Mutating a minibinder against a bacterial DUF4160 domain-containing protein

Target, a DUF4160 domain-containing protein: MAKSAKQNRVRGYRFFFFSREGHEPRHIHVEQAERYAKFWLDSIELVEARGFRGSELRELYSIIEEHRDKFIVAWNEHFGQ

Starting binder: DEAIRRLAREIRAIYRELSRDGKLIFREFVEELVRRLGLTPKTIEREGDLRWAEFSSKEGLTALVMVRFRNETEPLKLRVYVIRN

The two are predicted to dock like this:
């Protein structure tokens, strides 16, 4: 199980990277309680989701869209890009 | 999950067809998704220039369909999220 490298909390959702995923396209993991999702950052496309409802996915889309540039900066700083 | 990928492809294909001339009426798009794909609309909302709808399918899938508009009739971007619930 990979450890998260960087975390940010927005509206009760936890957004994070895993330490060893720099080889993949830029992405963000999100969780809340037992719910989980992964999004590509550049396109804000859903990669996978478990437990979230459609309204929550819409809310996650809005949060990611708002914070996209900061998440990308954090990714680049962490993975040396 | 092939059912997820198929539904997303079908939604995107209908979007491309209806928006071919650079214009889209969101309500008509929703109605075509219901008619052609048998989806049941659960929520249809507008937030600024984003219009979105949530659907369920008979196969137990949820589809979130979001379209960003430049103005009342010009779509800029479709996003489709499909999950199993």
């Amino acid at each position: 199980m990979a450890k998260s490298a960087k975390q940010n909390r927005v509206r009760g959702y936890r957004f994070f990277f895993f330490s060893r995923e720099g080889h993949e396209p830029r992405h963000i993991h999100v969780e809340q309680a037992e719910r989980y999702a992964k999004f590509w950052l550049d396109s804000i496309e859903l990669v996978e989701a478990r437990g979230f409802r459609g309204s929550e996915l819409r809310e996650l889309y809005s949060i990611i869209e708002e914070h996209r540039d900061k998440f990308i900066v954090a990714w680049n700083e962490h993975f040396g890009q | 999950d092939e059912a997820i990928r198929r539904l997303a492809r079908e939604i995107r294909a209908i979007y491309r067809e209806l928006s071919r001339d650079g214009k889209l009426i969101f309500r008509e798009f929703v109605e075509e998704l219901v008619r052609r794909l048998g989806l049941t609309p659960k929520t249809i909302e507008r937030e600024g220039d984003l219009r979105w709808a949530e659907f369920s399918s008979k196969e137990g899938l949820t589809a979130l369909v979001m379209v960003r508009f430049r103005n009342e009739t010009e779509p800029l971007k479709l996003r489709v999220y499909v999950i199993r619930n």

All structures and binding outcomes here come from computational prediction, not from measurement.

Step 1. Is the interaction with the target likely to be reinforced by L50F? Result: No, it is likely undermined severely. Leu50, on the binder's second strand, rests against the target's helical Tyr61. With phenylalanine there, no reliable complex emerges, perhaps because the rigid ring needs more room than leucine.

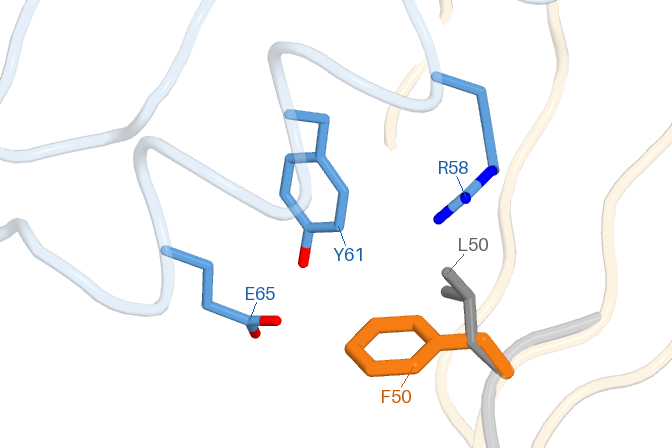
L50F overlaid on the earlier pose near target Arg58, Tyr61 and Glu65, with the old side chain gray, the new one orange and target residues blue. Throughout, dashed lines are the polar contacts of just the one model drawn; the text counts only contacts that most of the models share.

Step 2. Is binding preserved, improved, or reduced following K77H? Result: Predicted binding is preserved. On the binder's fourth strand, Lys77 only grazes target Glu45, and histidine only grazes target Tyr61. Binder Glu54 leaves target Gly54 and binder Arg79 loses its hydrogen bond to Tyr61, at no apparent net cost. Lys77 stays.

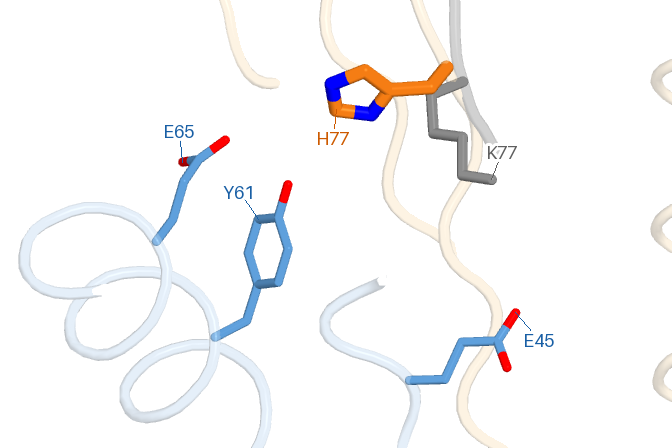
K77H with target Glu45, Tyr61 and Glu65.

Step 3. What consequence does R6E have for binding? Result: Essentially none is predicted. Position 6 lies in the binder's first helix, where neither residue makes lasting contact with the target, which probably explains why reversing the charge is tolerated. The mutation is not kept.

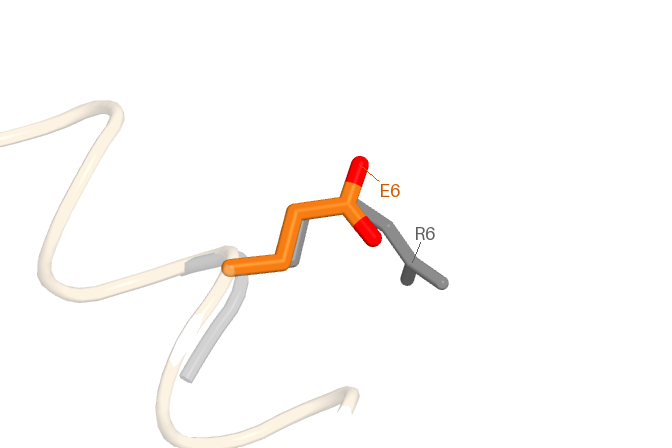
R6E, with no target residue near enough to draw.

Step 4. Can you tell me whether L64Q damages the interface? Result: Yes, binding likely suffers greatly. Leu64, on the binder's third strand, lies against target Leu57 and Arg58. The glutamine variant has no dependable docked arrangement, suggesting that a polar amide is a poor substitute for this hydrophobic contact.

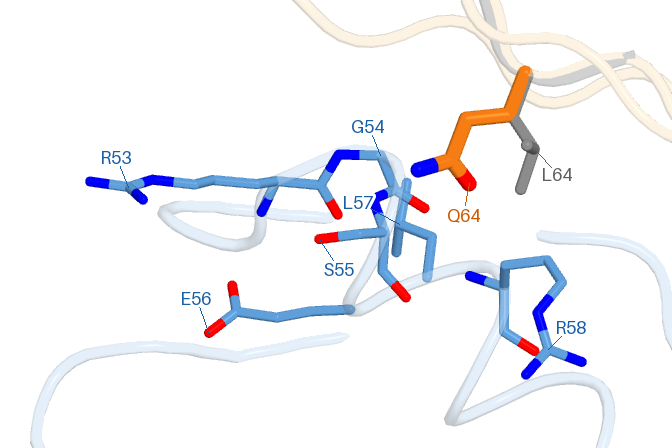
L64Q overlaid on the earlier pose near target Gly54, Leu57 and Arg58.

Step 5. Is the interaction likely to be reinforced by I83T? Result: No, it is likely left about as is. On the binder's fifth strand, Ile83 touches target Leu57, whereas threonine hydrogen-bonds to the backbone of target Ala49. The polar contact may offset the lost hydrophobic one. Ile83 remains.

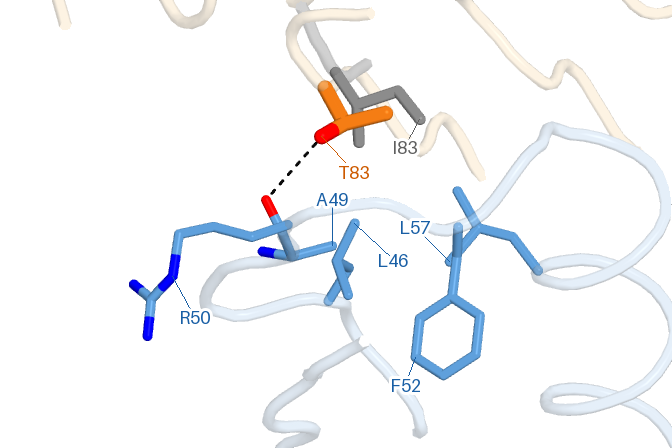
I83T with target Leu46, Ala49 and Leu57.

Step 6. Is binding preserved, improved, or reduced following R79K+I83N? Result: Predicted binding is sharply reduced. The binder's loop residue Arg79 hydrogen-bonds to the target's Ser43 backbone and to Tyr61, which it also leans on, while Ile83 meets target Leu57. The double mutant cannot be placed reliably. Lysine offers fewer hydrogen-bond donors and asparagine less hydrophobic surface, but their effects cannot be separated.

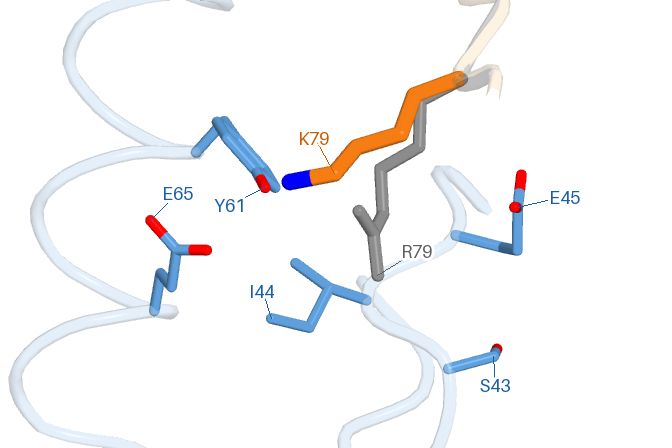
R79K overlaid on the earlier pose near target Ser43, Ile44 and Tyr61.

Step 7. What consequence does L78V have for binding? Result: Binding is predicted to become stronger. Neither leucine nor valine at this binder loop position touches the target consistently, so contacts do not explain the gain. The smaller, branched side chain might influence the local backbone shape. This variant becomes the best design so far.

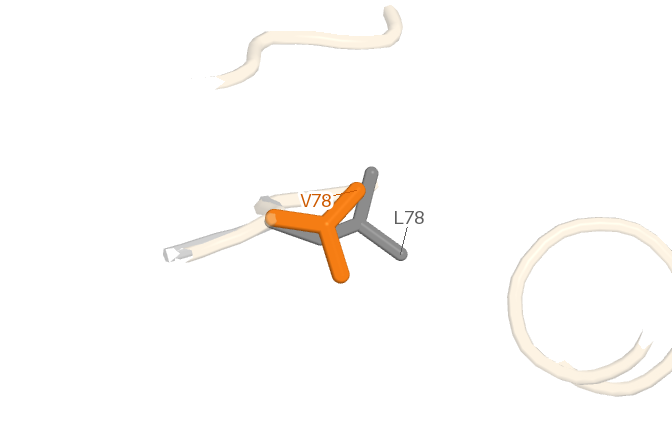
L78V, with no target residue within drawing range.

Step 8. Can you tell me whether K77H+R79P damages the interface? Result: No, it likely benefits binding. Pro79 gives up arginine's hydrogen bonds but still sits against target Tyr61. Where Lys77 had no stable contact, His77 now hydrogen-bonds to the target's Ser43 backbone and Tyr61, and nestles against Ile44 and Tyr61. Binder Met66 also picks up contact with target Arg58. K77H alone made little difference before Val78 was present, so proline may make room for histidine, though neither can be credited separately. Both join Val78 in the best design so far.

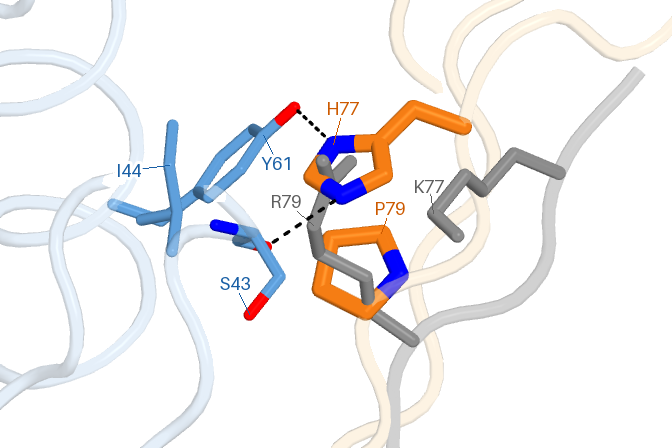
K77H+R79P with target Ser43, Ile44 and Tyr61.

Step 9. Is the interaction likely to be reinforced by E54K? Result: No, it is likely undermined badly. Glu54, on the binder's second strand, merely brushes target Gly54 and Ser55, yet the lysine variant yields no trustworthy complex. Such slight contacts do not account for this, although repulsion from the target's Arg53 and Arg58 is conceivable.

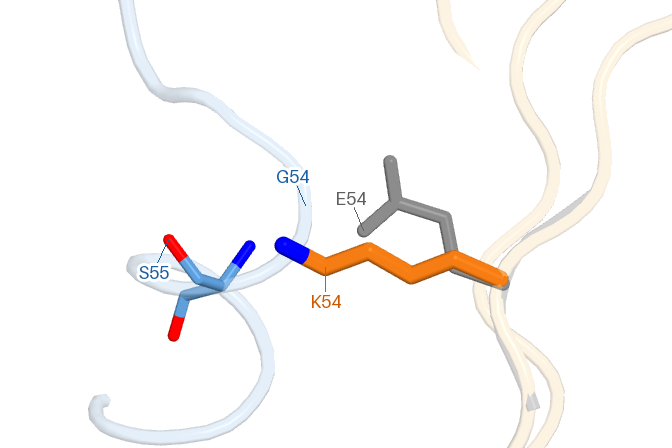
E54K overlaid on the earlier pose near target Gly54 and Ser55.

Step 10. Is binding preserved, improved, or reduced following L50F+E54D? Result: Predicted binding is greatly reduced, and no convincing pose remains. The mutations enlarge the binder residue against target Tyr61 and shorten the acid beside target Gly54 and Ser55. L50F alone was similarly disruptive in step 1, so this says little about aspartate.

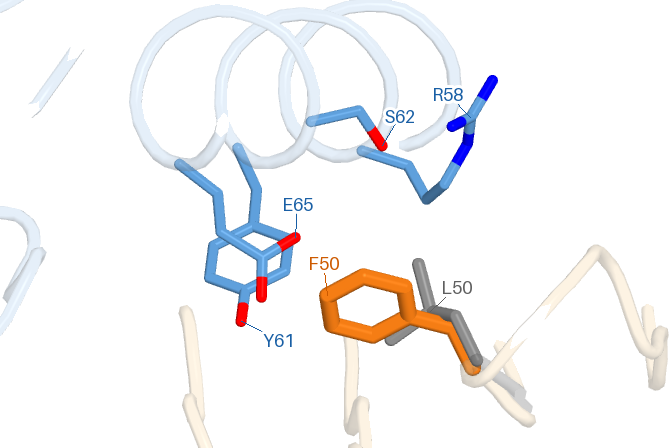
L50F overlaid on the earlier pose near target Tyr61, Ser62 and Glu65.

Step 11. What consequence does E47Q have for binding? Result: Little or none is expected. Glu47, on the binder's first strand, forms a salt bridge with target Arg58, while neutral glutamine hardly reaches it. The bridge appears dispensable, as solvent-exposed charge pairs often are. Glu47 is retained.

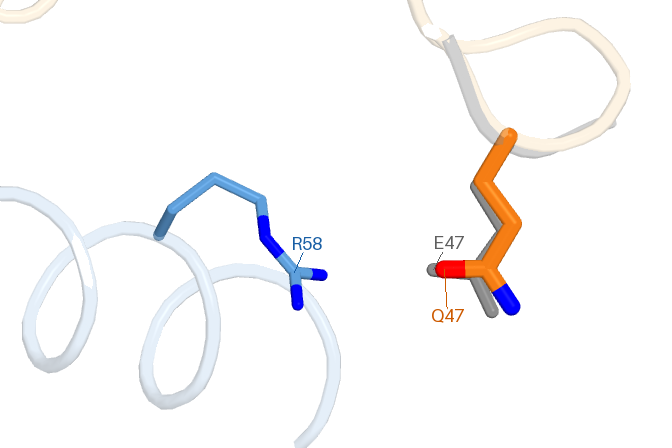
E47Q with target Arg58.

Step 12. Can you tell me whether Y81W damages the interface? Result: Yes, binding likely suffers. Tyr81, on the binder's fifth strand, fits among target Phe39, Glu45, Leu46, Leu57 and Tyr61 and hydrogen-bonds to the Ile44 backbone. Tryptophan keeps the same neighbors but loses the bond, suggesting that a larger ring cannot make up for tyrosine's hydroxyl.

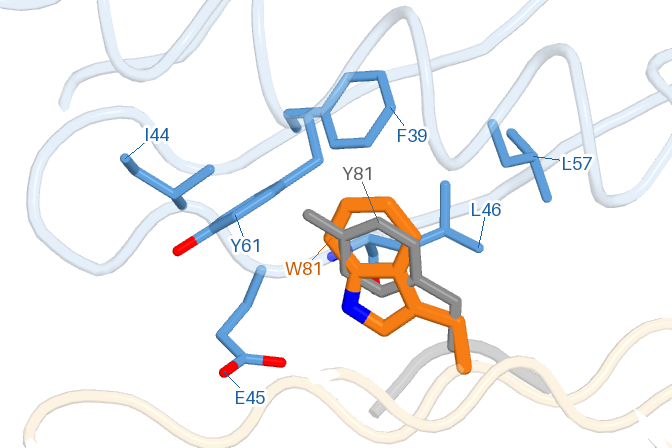
Y81W with target Phe39, Ile44, Leu46, Leu57 and Tyr61.

Step 13. Is the interaction likely to be reinforced by E47D? Result: No, it is likely about the same. Aspartate keeps the charge but is shorter, and it loses the salt bridge to target Arg58 without finding another partner. As in step 11, that bridge seems to add little. Glu47 again stays.

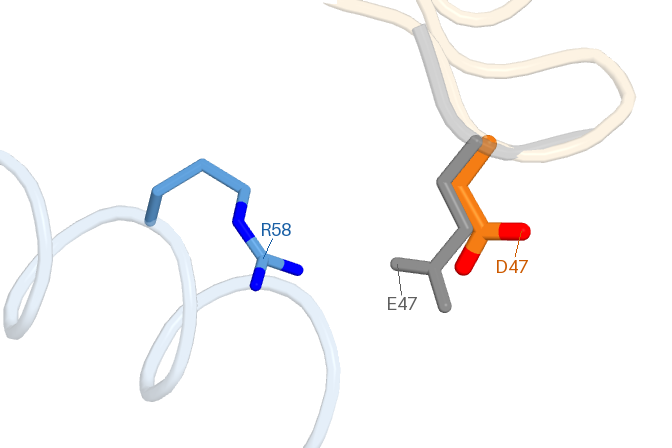
E47D with target Arg58.

Step 14. Is binding preserved, improved, or reduced following L64I+R68A? Result: Predicted binding is much reduced. On the binder's third strand, Ile64 keeps contact with target Arg58 but trades Leu57 for Gly54, and Ala68 loses arginine's salt bridge to target Glu65. Binder His77 also drops its hydrogen bond to target Tyr61. Altered packing, the missing charge, or both could be responsible.

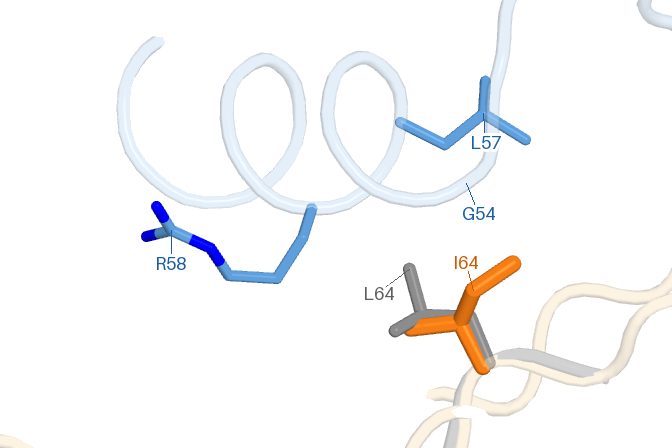
L64I with target Gly54, Leu57 and Arg58.

Step 15. What consequence does Y81F have for binding? Result: Binding is predicted to become weaker. Phenylalanine preserves the ring's packing but has no hydroxyl for the target's Ile44 backbone. Binder His77 also loses its hold on target Ser43 and Tyr61. Together with step 12, this suggests that the hydroxyl matters, possibly by keeping the neighboring contacts aligned.

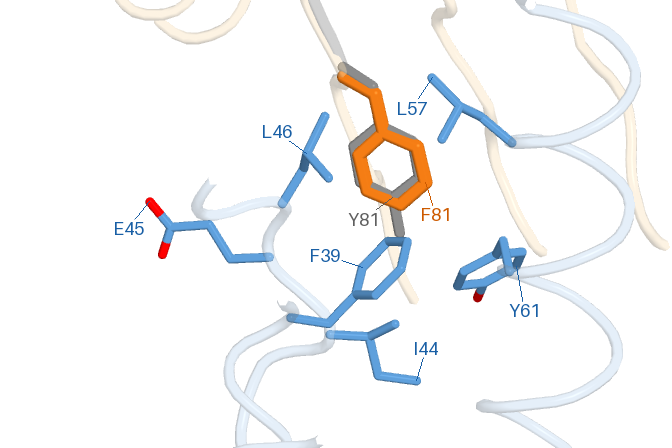
Y81F with target Phe39, Ile44, Leu46, Leu57 and Tyr61.

Step 16. Can you tell me whether R68I damages the interface? Result: Yes, binding likely suffers heavily. Isoleucine cannot reproduce the salt bridge from binder Arg68 to target Glu65, and the variant has no credible docked structure. This charge pair seems to matter much more than the one at binder position 47.

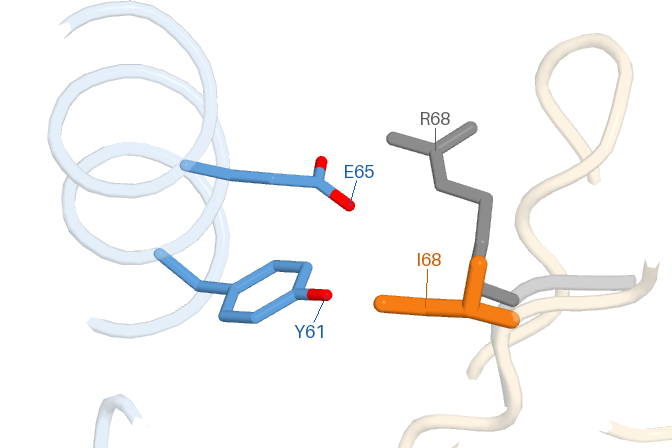
R68I overlaid on the earlier pose near target Tyr61 and Glu65.

Step 17. Is the interaction likely to be reinforced by L64F+Y81F? Result: No, it is likely undermined considerably. Phe64 still meets target Leu57 but exchanges Arg58 for Gly54. Phe81 loses the target's Ile44 backbone bond and Glu45 contact, and binder His77 again lets go of target Ser43 and Tyr61. The drop exceeds that of Y81F alone, suggesting that a ring at position 64 adds a penalty.

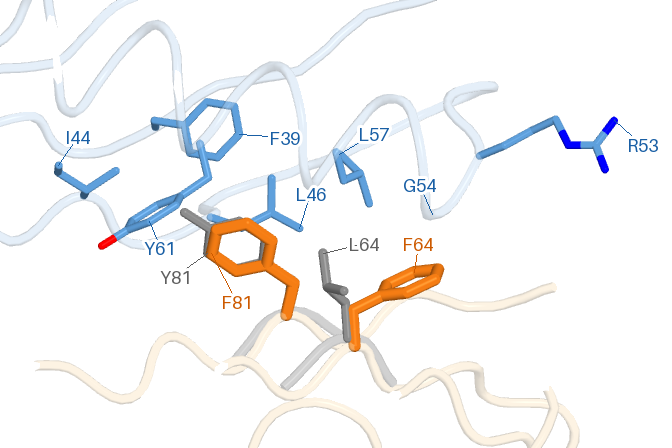
L64F+Y81F with target Phe39, Ile44, Gly54, Leu57 and Tyr61.

Step 18. Is binding preserved, improved, or reduced following R68K+P79Q? Result: Predicted binding is reduced. Lys68 maintains the salt bridge to target Glu65. Gln79 stays against target Tyr61 and adds hydrogen bonds to the Ser43 and Ile44 backbone, but binder His77 loses its Ser43 bond and Tyr61 packing. Glutamine may compete with histidine for this spot, although a cost from lysine cannot be excluded.

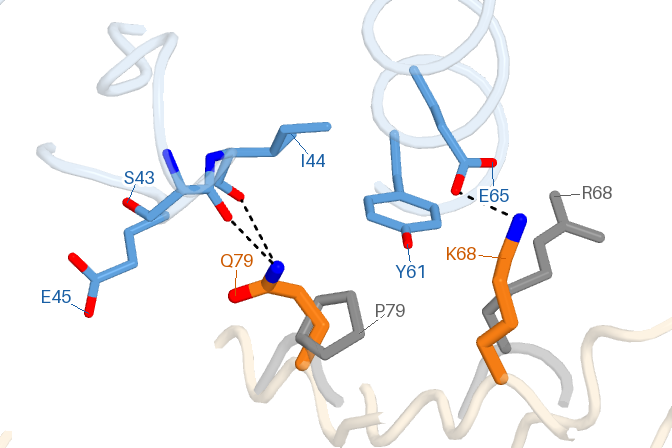
R68K+P79Q with target Ser43, Ile44, Tyr61 and Glu65.

The best design overall comes from step 8 and carries K77H+L78V+R79P. Its interface is modelled with confidence, and it is predicted to bind far better than the starting binder.

Final binder: DEAIRRLAREIRAIYRELSRDGKLIFREFVEELVRRLGLTPKTIEREGDLRWAEFSSKEGLTALVMVRFRNETEPLHVPVYVIRN

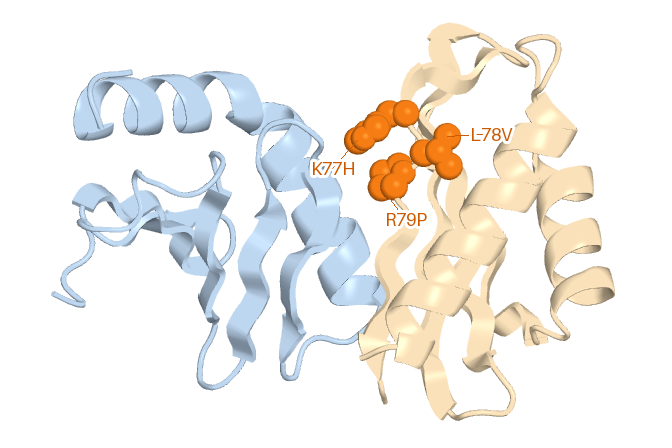
The final complex, with the target pale blue, the binder pale orange and side chains that differ from the start as orange spheres.

What does this target want from a binder? The predictions favor strands laid against the target helix bearing Leu57, Arg58, Tyr61 and Glu65. Leucines suit binder positions 50 and 64, with Trp52 and Met66 also covering that helix, though these two were never varied. Tyrosine is preferred at binder position 81, offering both a ring for the target's hydrophobic patch and a hydroxyl for its Ile44 backbone. Binder position 68 favors a positive partner for target Glu65, with arginine the best supported. His77 and Pro79, alongside Val78, form the favored binder combination near target Ser43, Ile44 and Tyr61.

Binder positions 6 and 47 appear tolerant, and position 83 accepts isoleucine or threonine. The predictions argue against phenylalanine at 50, glutamine or phenylalanine at 64, lysine at 54, isoleucine at 68, and rings lacking the hydroxyl at 81.